# Antibody Fv design against a Uma2 family endonuclease from Oscillatoriales

Target sequence: MIVLNQEAIVAEFRWESESIIQNPDSVKLIVEVVSTNWRDDYYNKLRDYEEMGIKEYWIVDYAALGARKFIGNPKQPTFFVCNFVDGEYQMTPFTENTVIISPTFPQFKLSAQEIFALA

Starting Fv: VH: QVQLKESGPGLVAPSQSLSITCTVSGFSRTRAFESWIRQPPGKGLEWLGVINFILREFYNSAFLSRLSISKDNSKSQVFLKMNSLQTDDTAIYYCVRQYNYPDTVWGAGTTVTVSS VL: DVLMTQTPLSLPVSLGDQASISCRSSQSLQNSDNEINVEWYLQKPGQSPQLLIYKVDNLYSGVPDRFSGSGSGTDFTLKINRVEAEDLGLYYCFQKLDEGSTFGGGTKLEIK

All structures and binding effects here are computed from modelled interfaces, not measured.

1. The L:p.Asn34Tyr variant is predicted to bind less tightly than the template, the best design so far. (H: and L: mark the heavy and light chains, numbered sequentially; unprefixed residues are the target's.) L:Asn34 only grazes Arg39, and the tyrosine cannot be placed reliably, so contacts do not explain the loss.

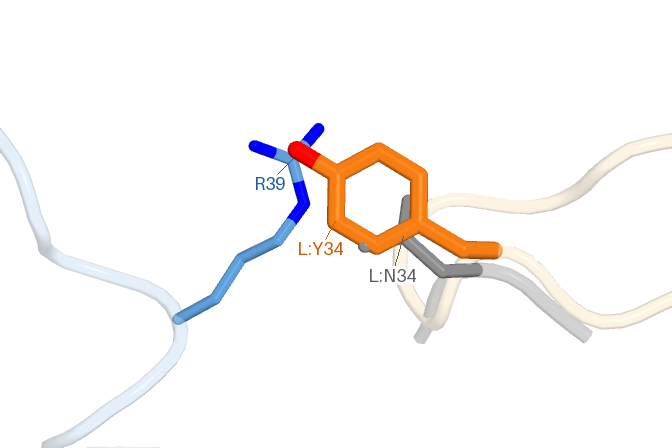
L:p.Asn34Tyr near Arg39, overlaid on the earlier pose, with the old side chain gray, the new one orange and target residues blue. These views use one predicted model apiece and draw its polar contacts as dashes; the text follows the consensus of the predictions, so the two can differ.

2. Status of L:p.Asp33Arg: predicted affinity greatly diminished. L:Asp33 rests against helix residue Tyr43, whereas the variant's pose is uncertain. A positive charge near Arg39 may be repelled.

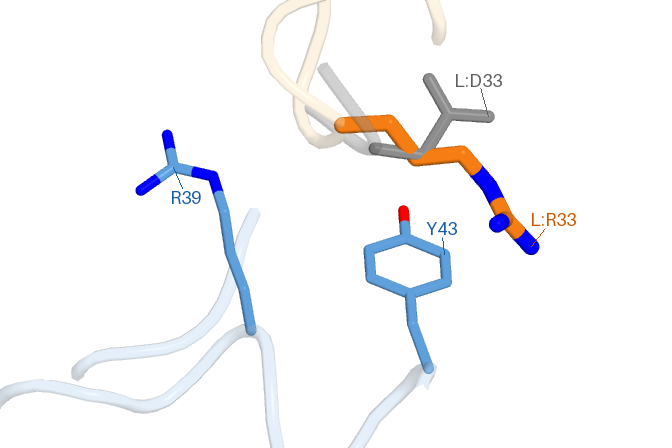
L:p.Asp33Arg with Arg39 and Tyr43.

3. H:p.Arg56Met, H:p.Phe58Tyr, L:p.Ser32Gln and L:p.Asp33Val — predicted call: far worse. H:Arg56 lies along Lys69, Ile71 and Gly72 and hydrogen-bonds to the Phe70 backbone, which a methionine side chain cannot do. H:Phe58 contacts Lys69, L:Ser32 hydrogen-bonds to Arg39 and Tyr43, and L:Asp33 touches Tyr43. No dependable pose emerges, and the substitutions' effects cannot be separated.

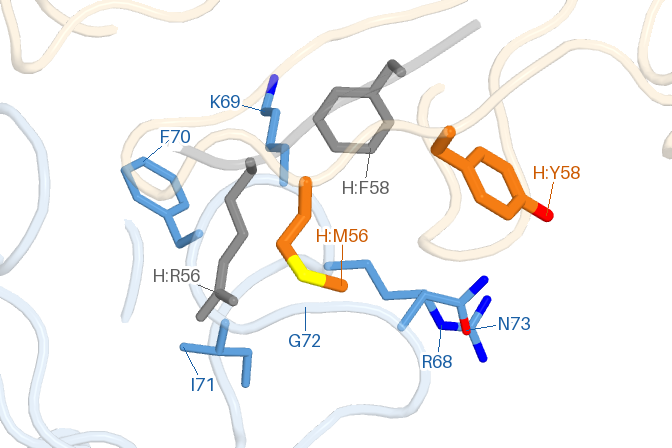
H:p.Arg56Met and H:p.Phe58Tyr with Arg68 through Asn73.

4. The H:p.Phe53Leu variant is expected to bind far less tightly than the template. In CDR-H2, H:Phe53 sits against Phe70 and Met91. Leucine's placement is unresolved, but it probably covers this hydrophobic patch less well than a flat ring.

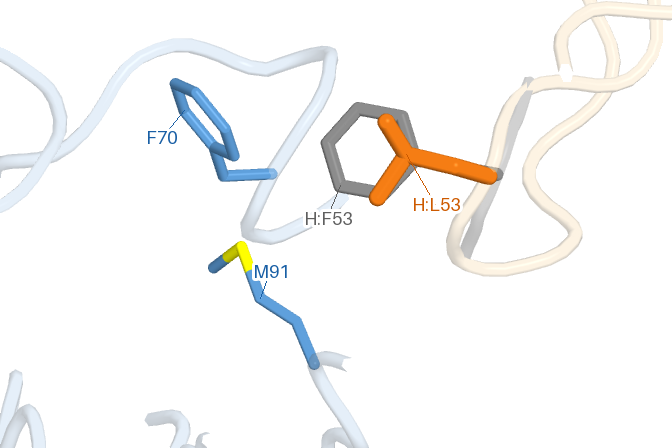
H:p.Phe53Leu with Phe70 and Met91, overlaid on the earlier pose.

5. Status of H:p.Arg31Phe: computed affinity sharply diminished. H:Arg31, in CDR-H1, forms a salt bridge with Glu50 and leans on Tyr89. The variant has no reliable pose, plausibly because phenylalanine leaves Glu50 without its charged partner.

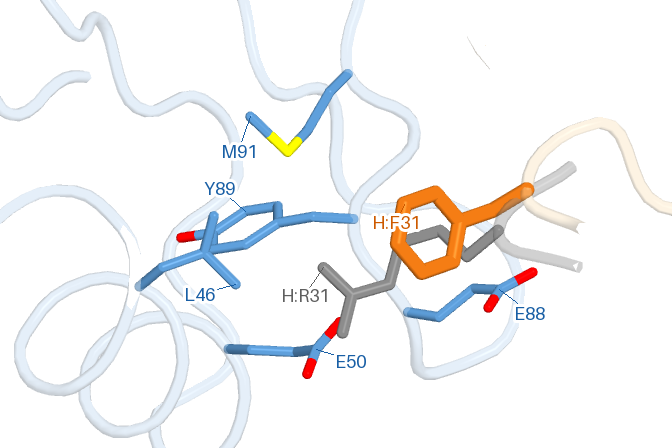
H:p.Arg31Phe with Leu46, Glu50, Glu88, Tyr89 and Met91, overlaid on the earlier pose.

6. H:p.Arg29Leu, H:p.Ile54Val, L:p.Asp33Asn and L:p.Glu99Asp — predicted call: worse. H:Arg29 brushes Glu88, H:Ile54 nestles against Phe70, Phe80 and Met91, L:Asp33 touches Tyr43, and L:Glu99 pairs with Arg68. Valine could underfill the hydrophobic patch, but the new contacts are uncertain and no substitution is isolated.

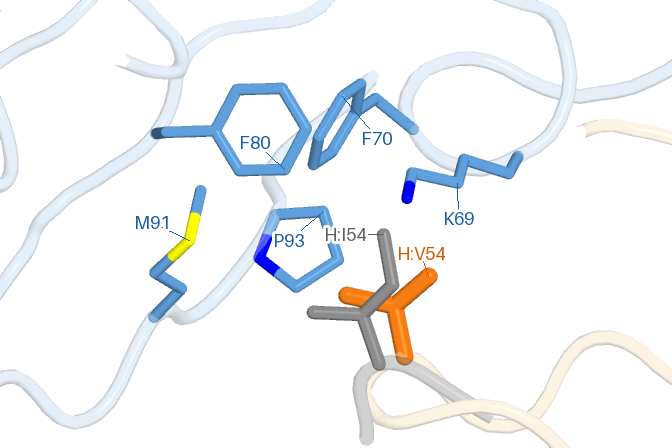
H:p.Ile54Val with Lys69, Phe70, Phe80, Met91 and Pro93, overlaid on the earlier pose.

7. The variant combining H:p.Thr30Ile, H:p.Arg56Lys, H:p.Tyr99Gln and L:p.Asp98Asn is predicted to bind much less tightly. It alters the residues that touch Gln90, hydrogen-bond to the Phe70 backbone and Glu88, and form a salt bridge with Lys69, respectively. Disturbing these together may explain both the loss and the unsettled pose.

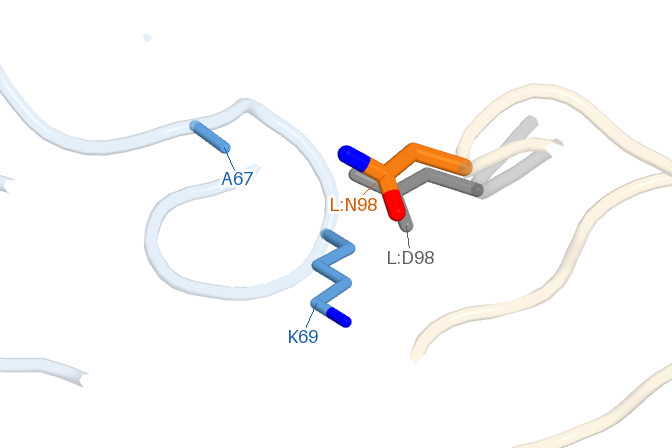
L:p.Asp98Asn with Ala67 and Lys69, overlaid on the earlier pose.

8. Status of H:p.Arg31His, H:p.Phe53Trp, H:p.Arg56Pro and H:p.Tyr99Ile: expected affinity greatly diminished. Histidine is short and mostly neutral for pairing with Glu50, and tryptophan may crowd Phe70 and Met91. Proline and isoleucine cannot supply the side-chain hydrogen bonds to Phe70 and Glu88. With no trustworthy pose, any of these could be responsible.

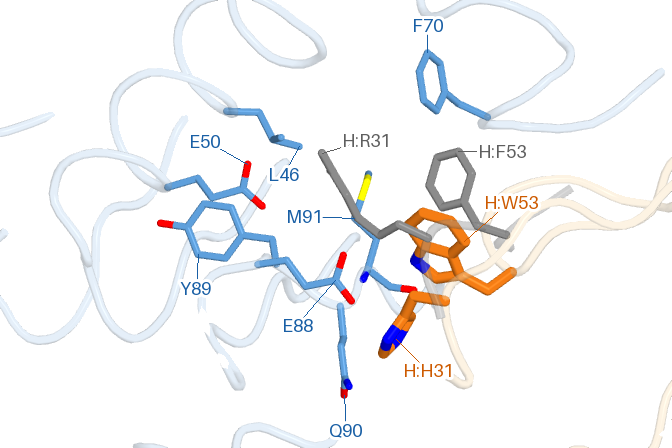
H:p.Arg31His and H:p.Phe53Trp with Leu46, Glu50, Phe70 and Glu88 through Met91, overlaid on the earlier pose.

9. H:p.Tyr101His — predicted call: better. Neither side chain at this CDR-H3 position keeps steady contact with the target, although H:Arg56 gains packing against Phe70. The benefit is presumably indirect, and the variant becomes the template.

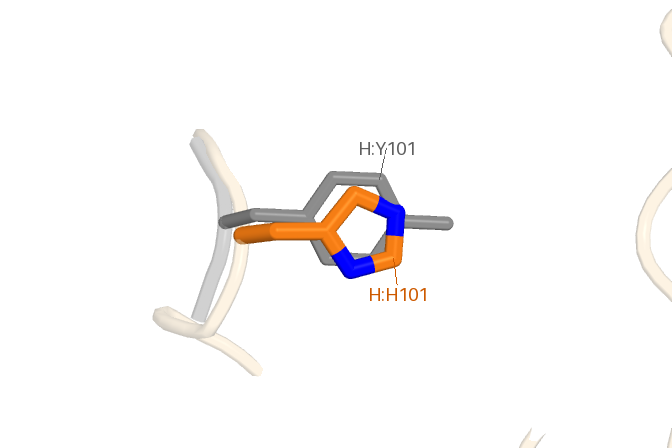
H:p.Tyr101His, with no target residue close enough to draw.

10. The variant combining H:p.Asn52Ser, H:p.Tyr99Arg, L:p.Ser32Pro and L:p.Ser101Tyr is predicted to bind far more tightly. H:Tyr99 has no stable contact in the current template, whereas H:Arg99 forms salt bridges with Glu50 and Glu88. H:Ser52 keeps the hydrogen bond to the Lys69 backbone and adds packing, and L:Tyr101 hydrogen-bonds to Lys69 from a previously unengaged position. L:Pro32 gives up bonds to Arg39 and Tyr43, only skimming Thr36, Asn37 and Arg39.

The pose shifts: H:Arg29 reaches Asp86 and Gly87, and H:Arg31 meets Leu46 but loses its bond to the Tyr89 backbone. H:Arg56 leaves Ile71, and H:Phe58 leaves Lys69. The new charge pairing plausibly helps, but credit belongs to the whole set, which carries forward.

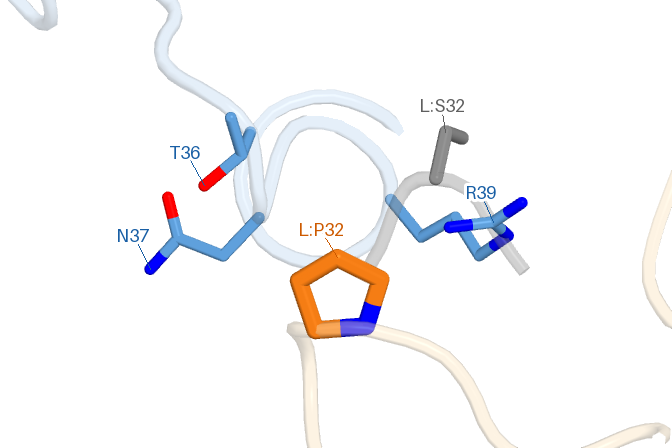
L:p.Ser32Pro with Thr36, Asn37 and Arg39, the old binder overlaid on the new pose.

11. Status of L:p.Glu99Asp: predicted affinity improved. In CDR-L3, aspartate keeps glutamate's salt bridge, packing and backbone hydrogen bond with Arg68, while dropping contact with Ala67 and the salt bridge with Lys75. The shorter side chain may hold Arg68 at less cost in flexibility. This substitution, also part of variant 6 on an earlier template, joins the template.

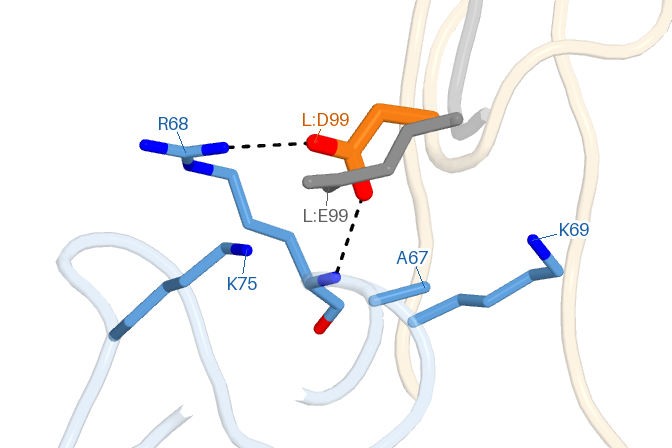
L:p.Glu99Asp with Ala67, Arg68, Lys69 and Lys75.

12. H:p.Asn100Tyr, L:p.Asn31Asp, L:p.Asp33Asn and L:p.Asp98Ser — predicted call: far worse. Position H:100 still touches Arg47. L:Asp31 replaces a hydrogen bond to Arg39 with a salt bridge, but L:33 and L:98 lose their salt bridges to that residue, keeping their other partners. Weaker charge pairing around Arg39 may outweigh small gains elsewhere, including H:Ile54 against Phe80, though no substitution is isolated.

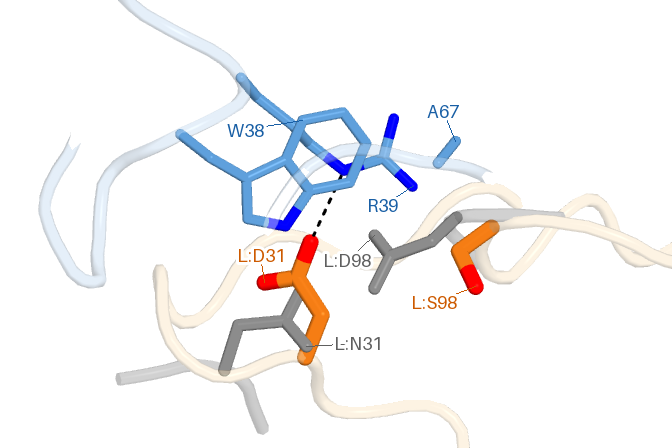
L:p.Asp98Ser and L:p.Asn31Asp with Trp38, Arg39 and Ala67.

13. The variant combining H:p.Arg29Lys, H:p.Ile54Trp, H:p.Arg56Trp and L:p.Asp33His is expected to bind far less tightly. In the template, H:Arg29 bonds to the Asp86 backbone, H:Ile54 and H:Arg56 both contact Phe70, and L:Asp33 pairs with Arg39. The tryptophans could crowd Phe70, and histidine removes a negative charge, but the pose is too uncertain to apportion the loss.

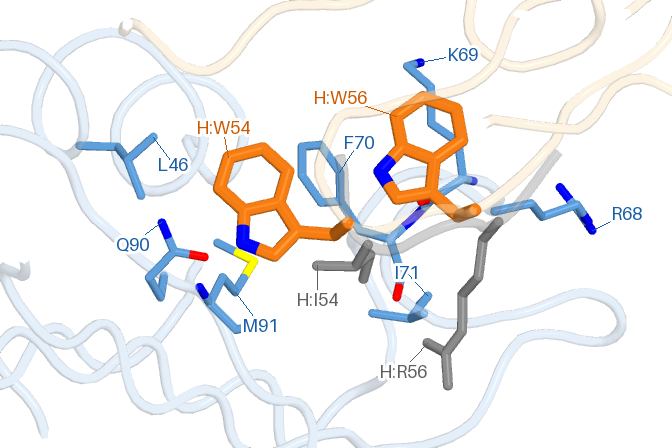
H:p.Arg56Trp and H:p.Ile54Trp with Leu46, Arg68 through Ile71, Gln90 and Met91, overlaid on the earlier pose.

14. Status of H:p.Phe33Leu: predicted affinity about the same. H:Phe33 touches Tyr43, Lys69 and Phe70, while leucine reaches only Lys69. New packing of H:Ser52 against Phe70, H:Ile54 against Phe80 and L:Pro32 against Thr36 may compensate. The template keeps phenylalanine.

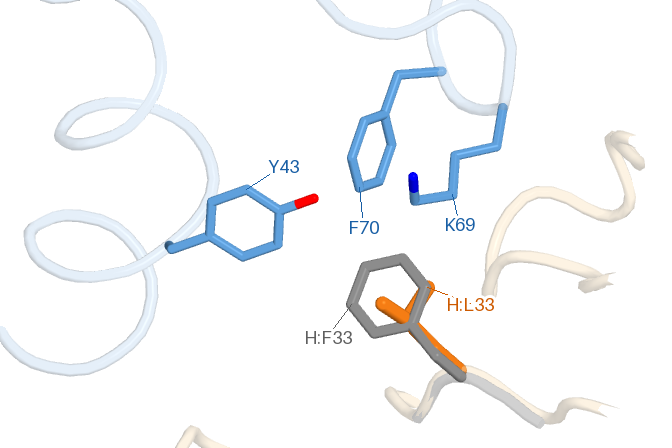
H:p.Phe33Leu with Tyr43, Lys69 and Phe70.

15. L:p.Asp98Thr — predicted call: no clear difference. Threonine holds none of aspartate's contacts with Trp38, Arg39 and Lys69, and L:Asn31 and L:Asp33 lose packing against Arg39, though the L:Leu97 backbone gains a hydrogen bond to it. The L:Asp98 salt bridge thus appears dispensable while L:Asp33 remains. The template is unchanged.

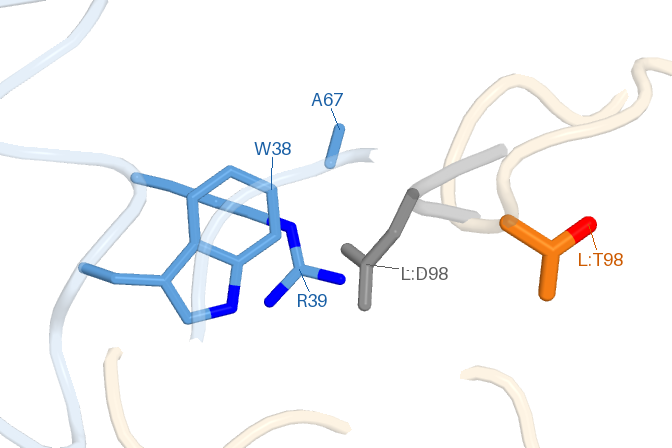
L:p.Asp98Thr with Trp38, Arg39 and Ala67.

16. The H:p.Arg56Ser variant is predicted to bind far less tightly than the template. H:Arg56 stretches across Lys69, Phe70 and Pro93 and hydrogen-bonds to the Phe70 backbone. Serine is probably too short for either role, and the variant finds no convincing pose.

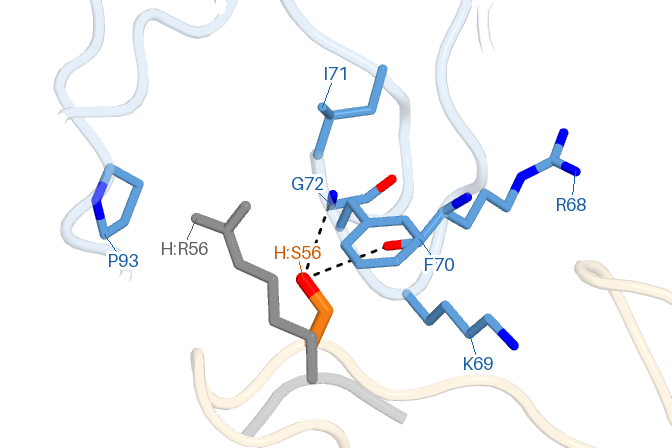
H:p.Arg56Ser with Arg68 through Gly72 and Pro93.

The best design overall is variant 11, with a confidently modelled interface and far stronger predicted binding than the start. It carries H:p.Asn52Ser, H:p.Tyr99Arg, H:p.Tyr101His, L:p.Ser32Pro, L:p.Glu99Asp and L:p.Ser101Tyr.

Final Fv: VH: QVQLKESGPGLVAPSQSLSITCTVSGFSRTRAFESWIRQPPGKGLEWLGVISFILREFYNSAFLSRLSISKDNSKSQVFLKMNSLQTDDTAIYYCVRQRNHPDTVWGAGTTVTVSS VL: DVLMTQTPLSLPVSLGDQASISCRSSQSLQNPDNEINVEWYLQKPGQSPQLLIYKVDNLYSGVPDRFSGSGSGTDFTLKINRVEAEDLGLYYCFQKLDDGYTFGGGTKLEIK

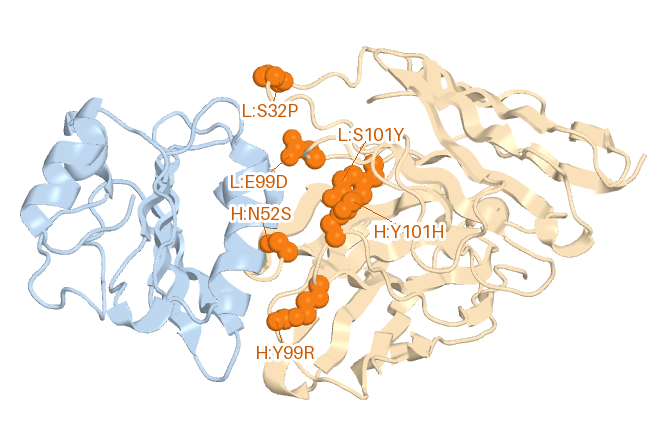
The final complex, with the target pale blue, the binder pale orange and side chains that differ from the start as orange spheres.

Against this target, the predictions favor hydrophobic packing supported by matched charges. The Phe70–Met91 patch suits an aromatic ring at H:53, with isoleucine alongside at H:54. H:56 favors arginine, which combines long reach with a hydrogen bond to the Phe70 backbone. Acidic Glu50 and Glu88 are met by arginines at H:31 and H:99, while basic Arg39 and Arg68 suit aspartates at L:33 and L:99. H:Ser52 and L:Tyr101 hydrogen-bond to Lys69, although their value, like that of H:Arg99, is seen only in combination. Histidine is favored over tyrosine at H:101, while H:33 tolerates leucine and L:98 threonine.

The predictions argue against losing the charge at H:31, replacing the H:53 ring with leucine, shortening H:56, or introducing arginine at L:33 or tyrosine at L:34 near Arg39.